A binder for this S1 motif domain-containing protein from Spirosomataceae faces a mixed surface, where aromatic and aliphatic side chains lie among charged and polar ones. Covering the nonpolar groups releases water, but any polar group buried along with them needs a new partner. The problem is to satisfy both with side chains held on a helical frame.

The target sequence is MTWQEAKKEYVIGQKIEGKVIYKAPFGDFIDLGVNQEFTVLIQIVDIFNMTEDNYKNKNYHPLGSIVSGIIIGFREHDKQIIFSQKT

The starting binder, a 93-residue minibinder, is GAREELKRLMEEAVELFAEAAENRDNPERVEEIDEQIAVVADKILSVGKNGGVKEGLTEMLEEVLDKYADRPYKPFAEQYASILYLLVLVLEQ

Here is the predicted structure of the unmutated complex.
Amino acid sequence: MTWQEAKKEYVIGQKIEGKVIYKAPFGDFIDLGVNQEFTVLIQIVDIFNMTEDNYKNKNYHPLGSIVSGIIIGFREHDKQIIFSQKT
Amino acid sequence: GAREELKRLMEEAVELFAEAAENRDNPERVEEIDEQIAVVADKILSVGKNGGVKEGLTEMLEEVLDKYADRPYKPFAEQYASILYLLVLVLEQ
């Protein structure tokens, strides 16, 4: 799925679900299973019930786990979908 | 005071975000920069807690981020800004 196709298939407010494929200091990248040519990111500020201790110990969303949330934005320059677990 | 030190630390973190973005094709260098970001993050939490600074931090962070809005690699660096937003949420509680 290309970035142009993703912008037509997905909308702000839509629920998505995927597998954590890479953990960065600022959040988790997920795979939607659509052979995506774009990135899908949940930022640490948008993770439900994130505490200081969970942040410091990376005690959230293990690699390979399934995560879900609501699309909150599209970063055009990065070809990136951003989603949130905070309603 | 503690507010000035927090602002200085936020500026230091944003400089590191820009450096990580400039080195995005060098994973080993990004890892080193990410470790430096973690050190700055711990200092922000410590200074904020010890100074009792619980108000105006979102506004302070947005002022700092706006100052650097025209930096190269801003889109990649914006991902890192979520770290500072989380720290502000923790401190304002």

All structures and binding effects described here are computed, not measured. In the starting model, the binder's fourth helix runs from target His77 and Arg75, past Phe26 and Ile44, to Tyr55 and Glu52, with the second helix alongside. Each step changes the best design so far, called the parent sequence, and is compared with it.

Swapping in Y80V is predicted to leave a far weaker binder. The binder's Tyr80, in the fourth helix, rests against target Phe26, and with valine there no reliable complex emerges. A short, branched side chain probably cannot replace the broad face of an aromatic ring, and it also suits a helix less well.

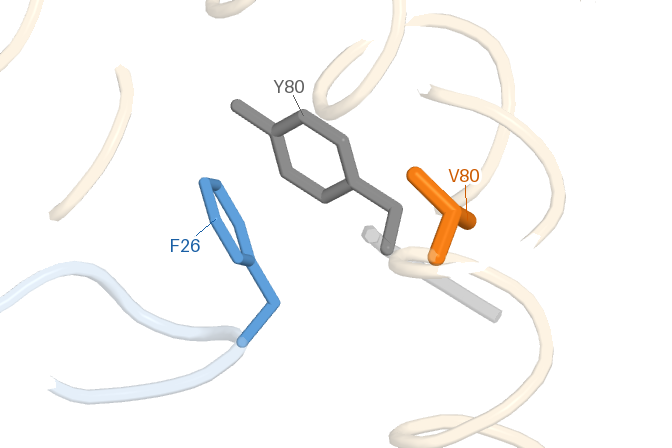
Y80V near target Phe26, with the old side chain gray, the new one orange and target residues blue, as in all the close-ups. Each close-up shows one of several predicted models, with close polar atoms joined by dashes; the discussion ignores those that don't recur across predictions.

The computed outcome of F76Y with Y85R, both in the fourth helix, is an improvement. Tyr76 grazes target His77 and Asp78, where phenylalanine grazed only Asp78. Arg85 lies against target Val45 as tyrosine did, and binder Leu87 gains contact with target Tyr55. Both new side chains are more polar, which may suit the rim of an interface, but neither can be credited alone. The pair is carried forward.

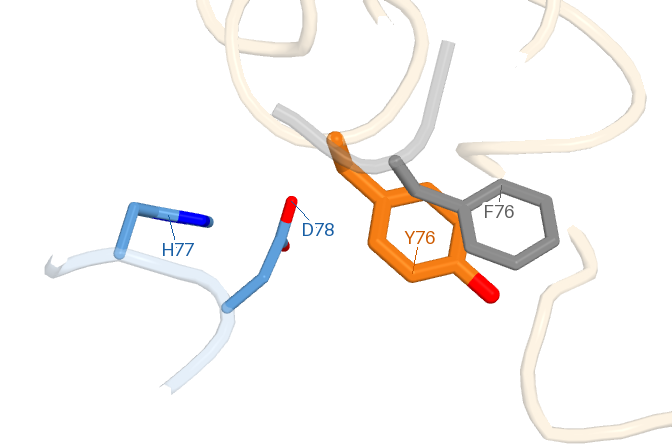
F76Y beside target His77 and Asp78.

If I83V is introduced, binding is expected to weaken sharply. Valine touches the same target residues as isoleucine, Pro25, Phe26 and Ile44, and binder Leu45 and Tyr80 even gain contacts, so the list of partners does not explain the loss. Plausibly, a side chain one carbon shorter fills this nonpolar patch less tightly.

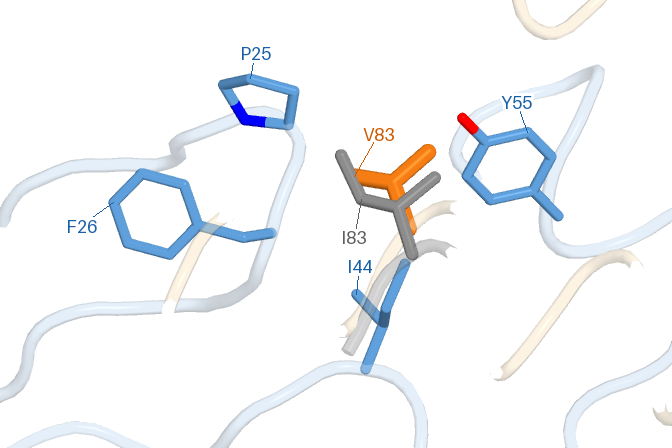
I83V among target Pro25, Phe26, Ile44 and Tyr55.

After V90I, the predicted affinity is higher. Either residue, near the end of the fourth helix, leans on target Glu52. With isoleucine, however, binder Leu45 also reaches target Tyr55, and binder Leu86 reaches target Val45. The added carbon may help seat both helices more closely. Ile90 joins the parent sequence.

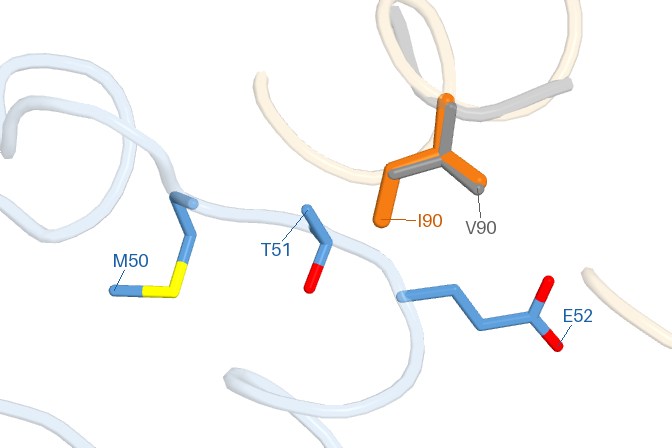
V90I near target Met50, Thr51 and Glu52.

The affinity of the variant with P75I and L89V is estimated to be close to that of the parent sequence. Isoleucine meets target His77 as proline did, and position 89 still only brushes target Val45 and Lys86. Nonpolar side chains are exchanged without altering their partners, and neither change is kept.

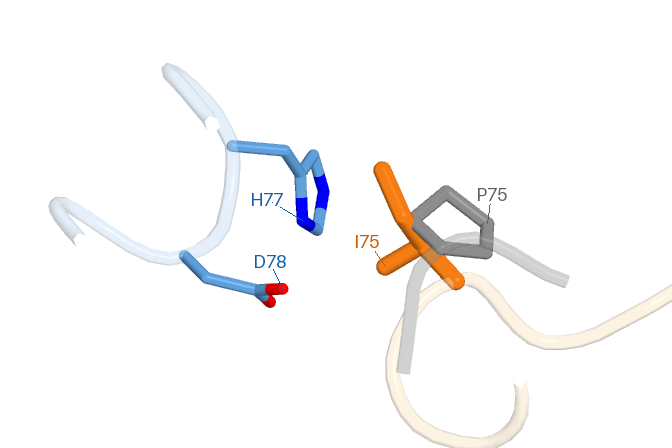
P75I beside target His77 and Asp78.

Swapping in L89V alone gives an equally good binder in the prediction. The faint contact with target Lys86 disappears, as does the packing of binder Ser82 on target Val45, at no evident cost. Together with the previous step, this suggests that both 75 and 89 are tolerant positions. Leucine stays.

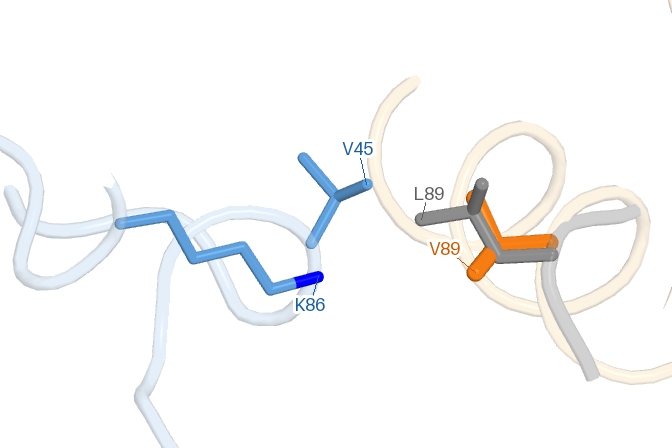
L89V near target Val45 and Lys86.

The modelled result of L86Q with L87E is a large loss, and no dependable binding arrangement is found. In the parent sequence, Leu86 nestles among target Ile44, Val45, Met50 and Tyr55, while Leu87 also touches that tyrosine. Burying an amide and a carboxylate here would probably strip them of water with little compensation, though their separate costs are unknown.

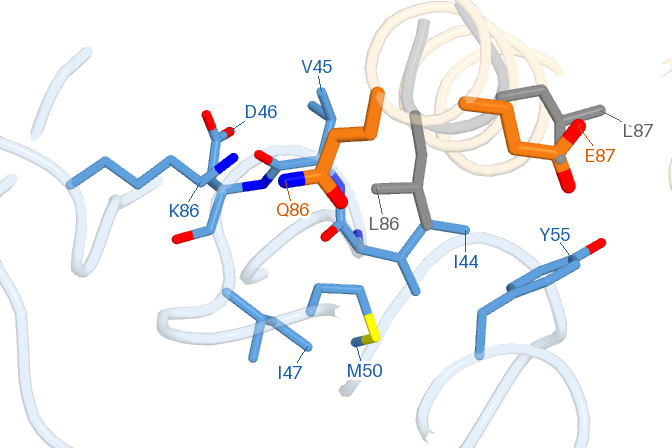
L86Q and L87E laid onto the parent sequence's pose, near target Ile44, Val45, Met50 and Tyr55.

If R85V and I90Y are introduced, predicted binding weakens greatly. Val85 still touches target Val45. Tyr90 lies against target Thr51 and Glu52 and forms a hydrogen bond to the Thr51 backbone. However, the binder shifts, parting its Leu45 from target Tyr55 and its Leu86 from target Met50. The ring may be too bulky, with the new bond failing to repay lost packing, but the change at 85 could also contribute.

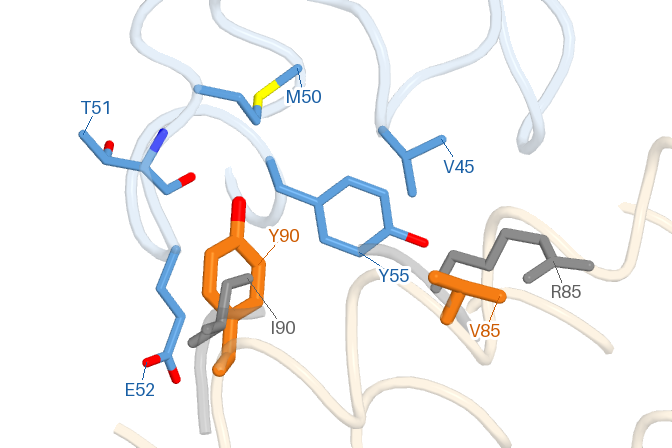
I90Y and R85V near target Val45, Met50, Thr51, Glu52 and Tyr55.

After Y76A and S82F, the expected affinity is lower. Alanine gives up the contact with target His77. Phe82 still meets target Gln43 and Val45, but lacks the hydroxyl that bonded serine to the backbone of target Phe26. Contacts rearrange elsewhere, and binder Ile83 loses target Ile44. Crowding and the missing bond are likely causes, although the two changes cannot be separated.

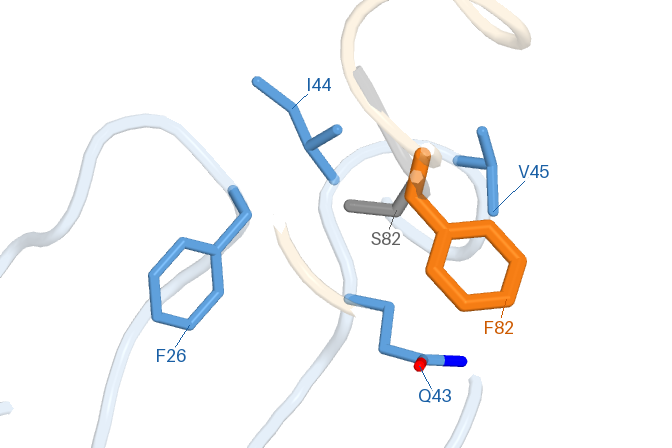
S82F among target Phe26, Gln43, Ile44 and Val45.

For Q79V with I83T, the affinity is estimated to be far below that of the parent sequence. Val79 keeps glutamine's contacts with target Phe26 and Leu41 but cannot reproduce its hydrogen bond to target Gln80. Thr83, smaller and more polar than isoleucine, only skims the nonpolar patch. Binder Ser82 also loses its backbone bond, while the backbone of binder Pro75 gains one to target Arg75. As with I83V, poorer filling at 83 may account for some of the loss.

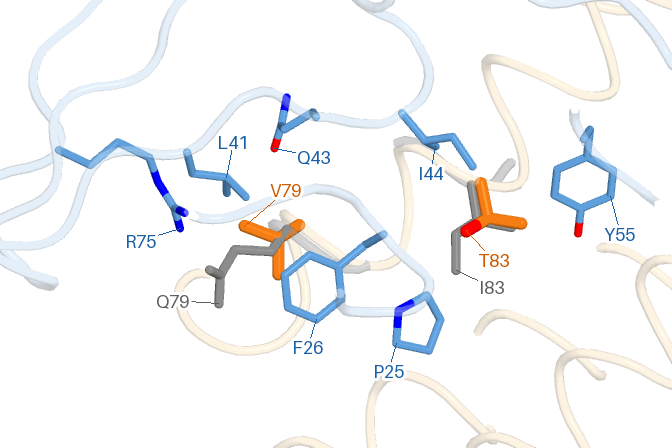
Q79V and I83T near target Pro25, Phe26, Leu41, Ile44 and Tyr55.

Swapping in Q79N and L87Y yields a weaker binder by prediction. The shorter Asn79 loses target Leu41 and bonds to target Arg75 instead of Gln80, while Tyr87 remains against target Tyr55. Binder Ser82 trades its backbone partner for target Gln43, and binder Leu45 leaves Tyr55. A new salt bridge from binder Asp42 to target Lys56 apparently does not compensate. Glutamine's reach may matter, but the larger residue at 87 could also disturb the fit.

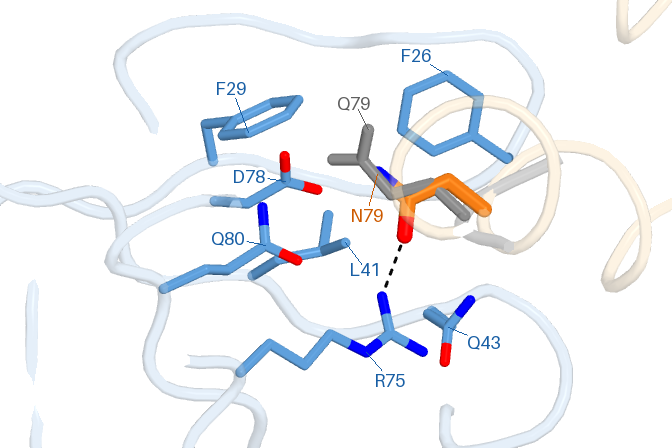
Q79N near target Phe26, Leu41, Arg75 and Gln80.

The computed outcome of E92Q is essentially no change. Neither residue, at the tip of the fourth helix, makes a lasting contact with the target, which probably explains why removing the charge matters so little. Glu92 is retained.

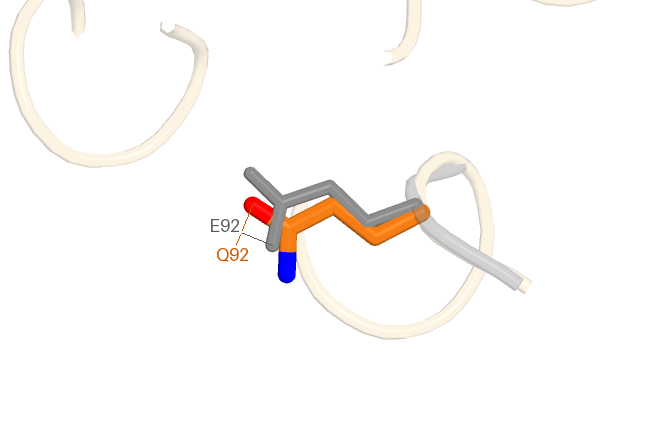
E92Q, with no target residue close enough to be drawn.

If L45W is introduced into the second helix, binding is predicted to weaken severely. Leucine fits against target Glu52 and Tyr55, whereas tryptophan touches Glu52 and Lys56. Binder Leu87 also loses Tyr55, and binder Ile90 moves from target Glu52 to Thr51. The large indole ring seems to disrupt the packing of both helices around that tyrosine.

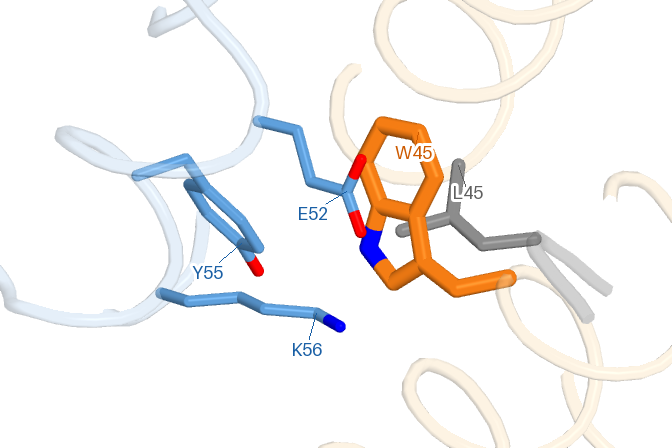
L45W beside target Glu52, Tyr55 and Lys56.

After Y76F and R85K, the modelled affinity is about the same. Phe76 leaves target His77 and just brushes Asp78, while Lys85 covers target Val45 as arginine did. The hydroxyl at 76 thus appears dispensable in this setting, and a long, positively charged side chain may be what suits 85. The parent sequence stands.

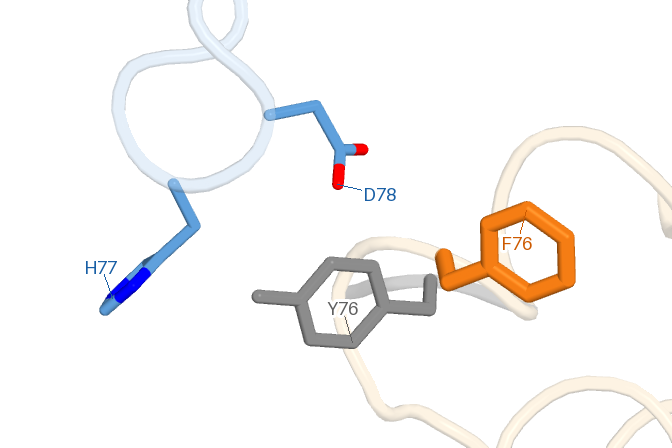
Y76F beside target His77 and Asp78.

The variant with D42F and L87H is estimated to bind far more weakly than the parent sequence, and no credible complex is obtained. Asp42, in the second helix, had only grazed target Lys56, and Leu87 had rested on target Tyr55. A bulky nonpolar ring beside the lysine, a polar one against the tyrosine, or both could be responsible.

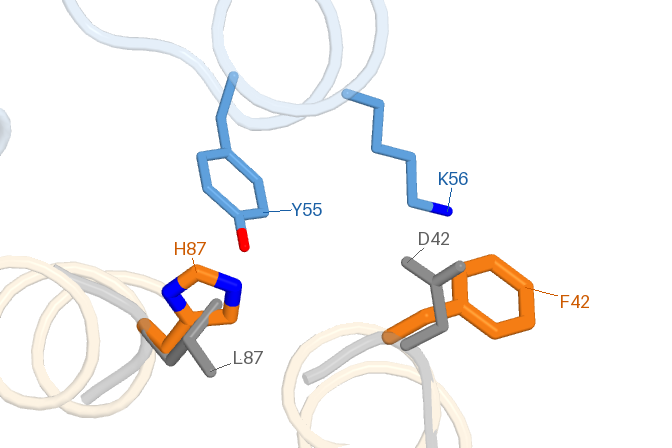
D42F and L87H laid onto the parent sequence's pose, near target Tyr55 and Lys56.

Swapping in R85T and I90D is expected to leave a much weaker binder, again without a reliable bound model. Threonine is much shorter than the arginine that covered target Val45, and aspartate would put a negative charge where isoleucine lay against target Glu52. Repulsion is a reasonable inference, though neither change is examined alone.

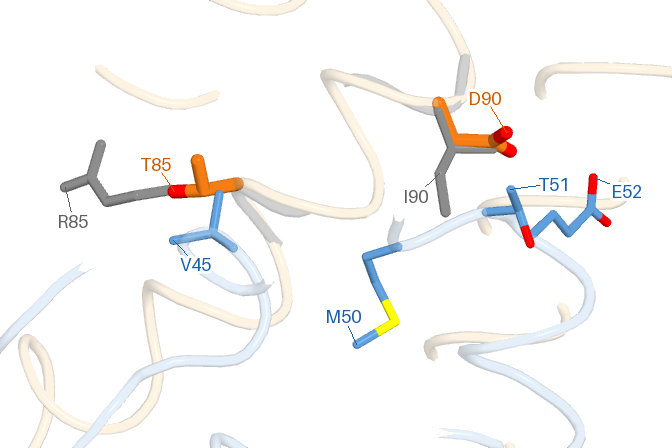
I90D and R85T laid onto the parent sequence's pose, near target Val45, Met50, Thr51 and Glu52.

The best design overall carries F76Y, Y85R and V90I. It is predicted to bind better than the starting design, with a confidently modelled interface, and its sequence is GAREELKRLMEEAVELFAEAAENRDNPERVEEIDEQIAVVADKILSVGKNGGVKEGLTEMLEEVLDKYADRPYKPYAEQYASILRLLVLILEQ

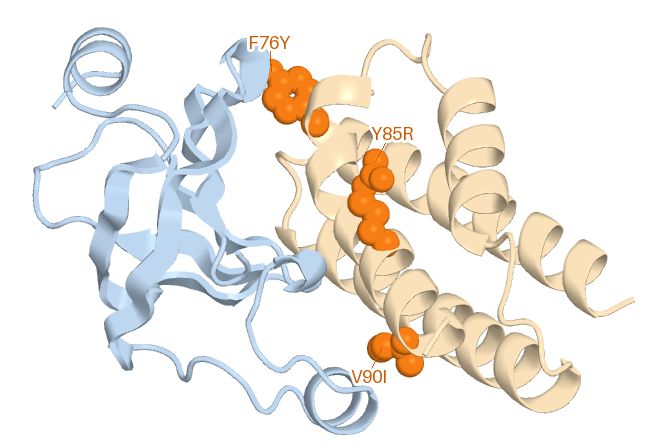
The whole final complex, with the target pale blue, the binder pale orange and the side chains that differ from the start as orange spheres.

For this target, the predictions favor a closely fitted nonpolar center. On the binder, that means the aromatic Tyr80 against target Phe26, Ile83 on target Pro25, Phe26 and Ile44, and Leu45 and Ile90 beside target Tyr55 and Glu52. Leu86 and Leu87 complete the cluster around that tyrosine, although their support comes from paired changes.

With the same caveat, the predictions favor Gln79 bonding to target Gln80, the small Ser82 bonding to the backbone of target Phe26, and arginine or lysine at 85 over target Val45. The best model also retains salt bridges from binder Glu78 to target Arg75 and from binder Lys49 to target Glu52, neither of them tested. Binder positions 75, 89 and 92 tolerate the changes tried, and 76 accepts tyrosine or phenylalanine.

The predictions disfavor valine at 80 or 83 and tryptophan at 45. Less directly, they argue against polar groups at 83, 86 or 87, a ring at 82, and a ring or an acid at 90. Side chains that fill the available space without displacing their neighbors fare best.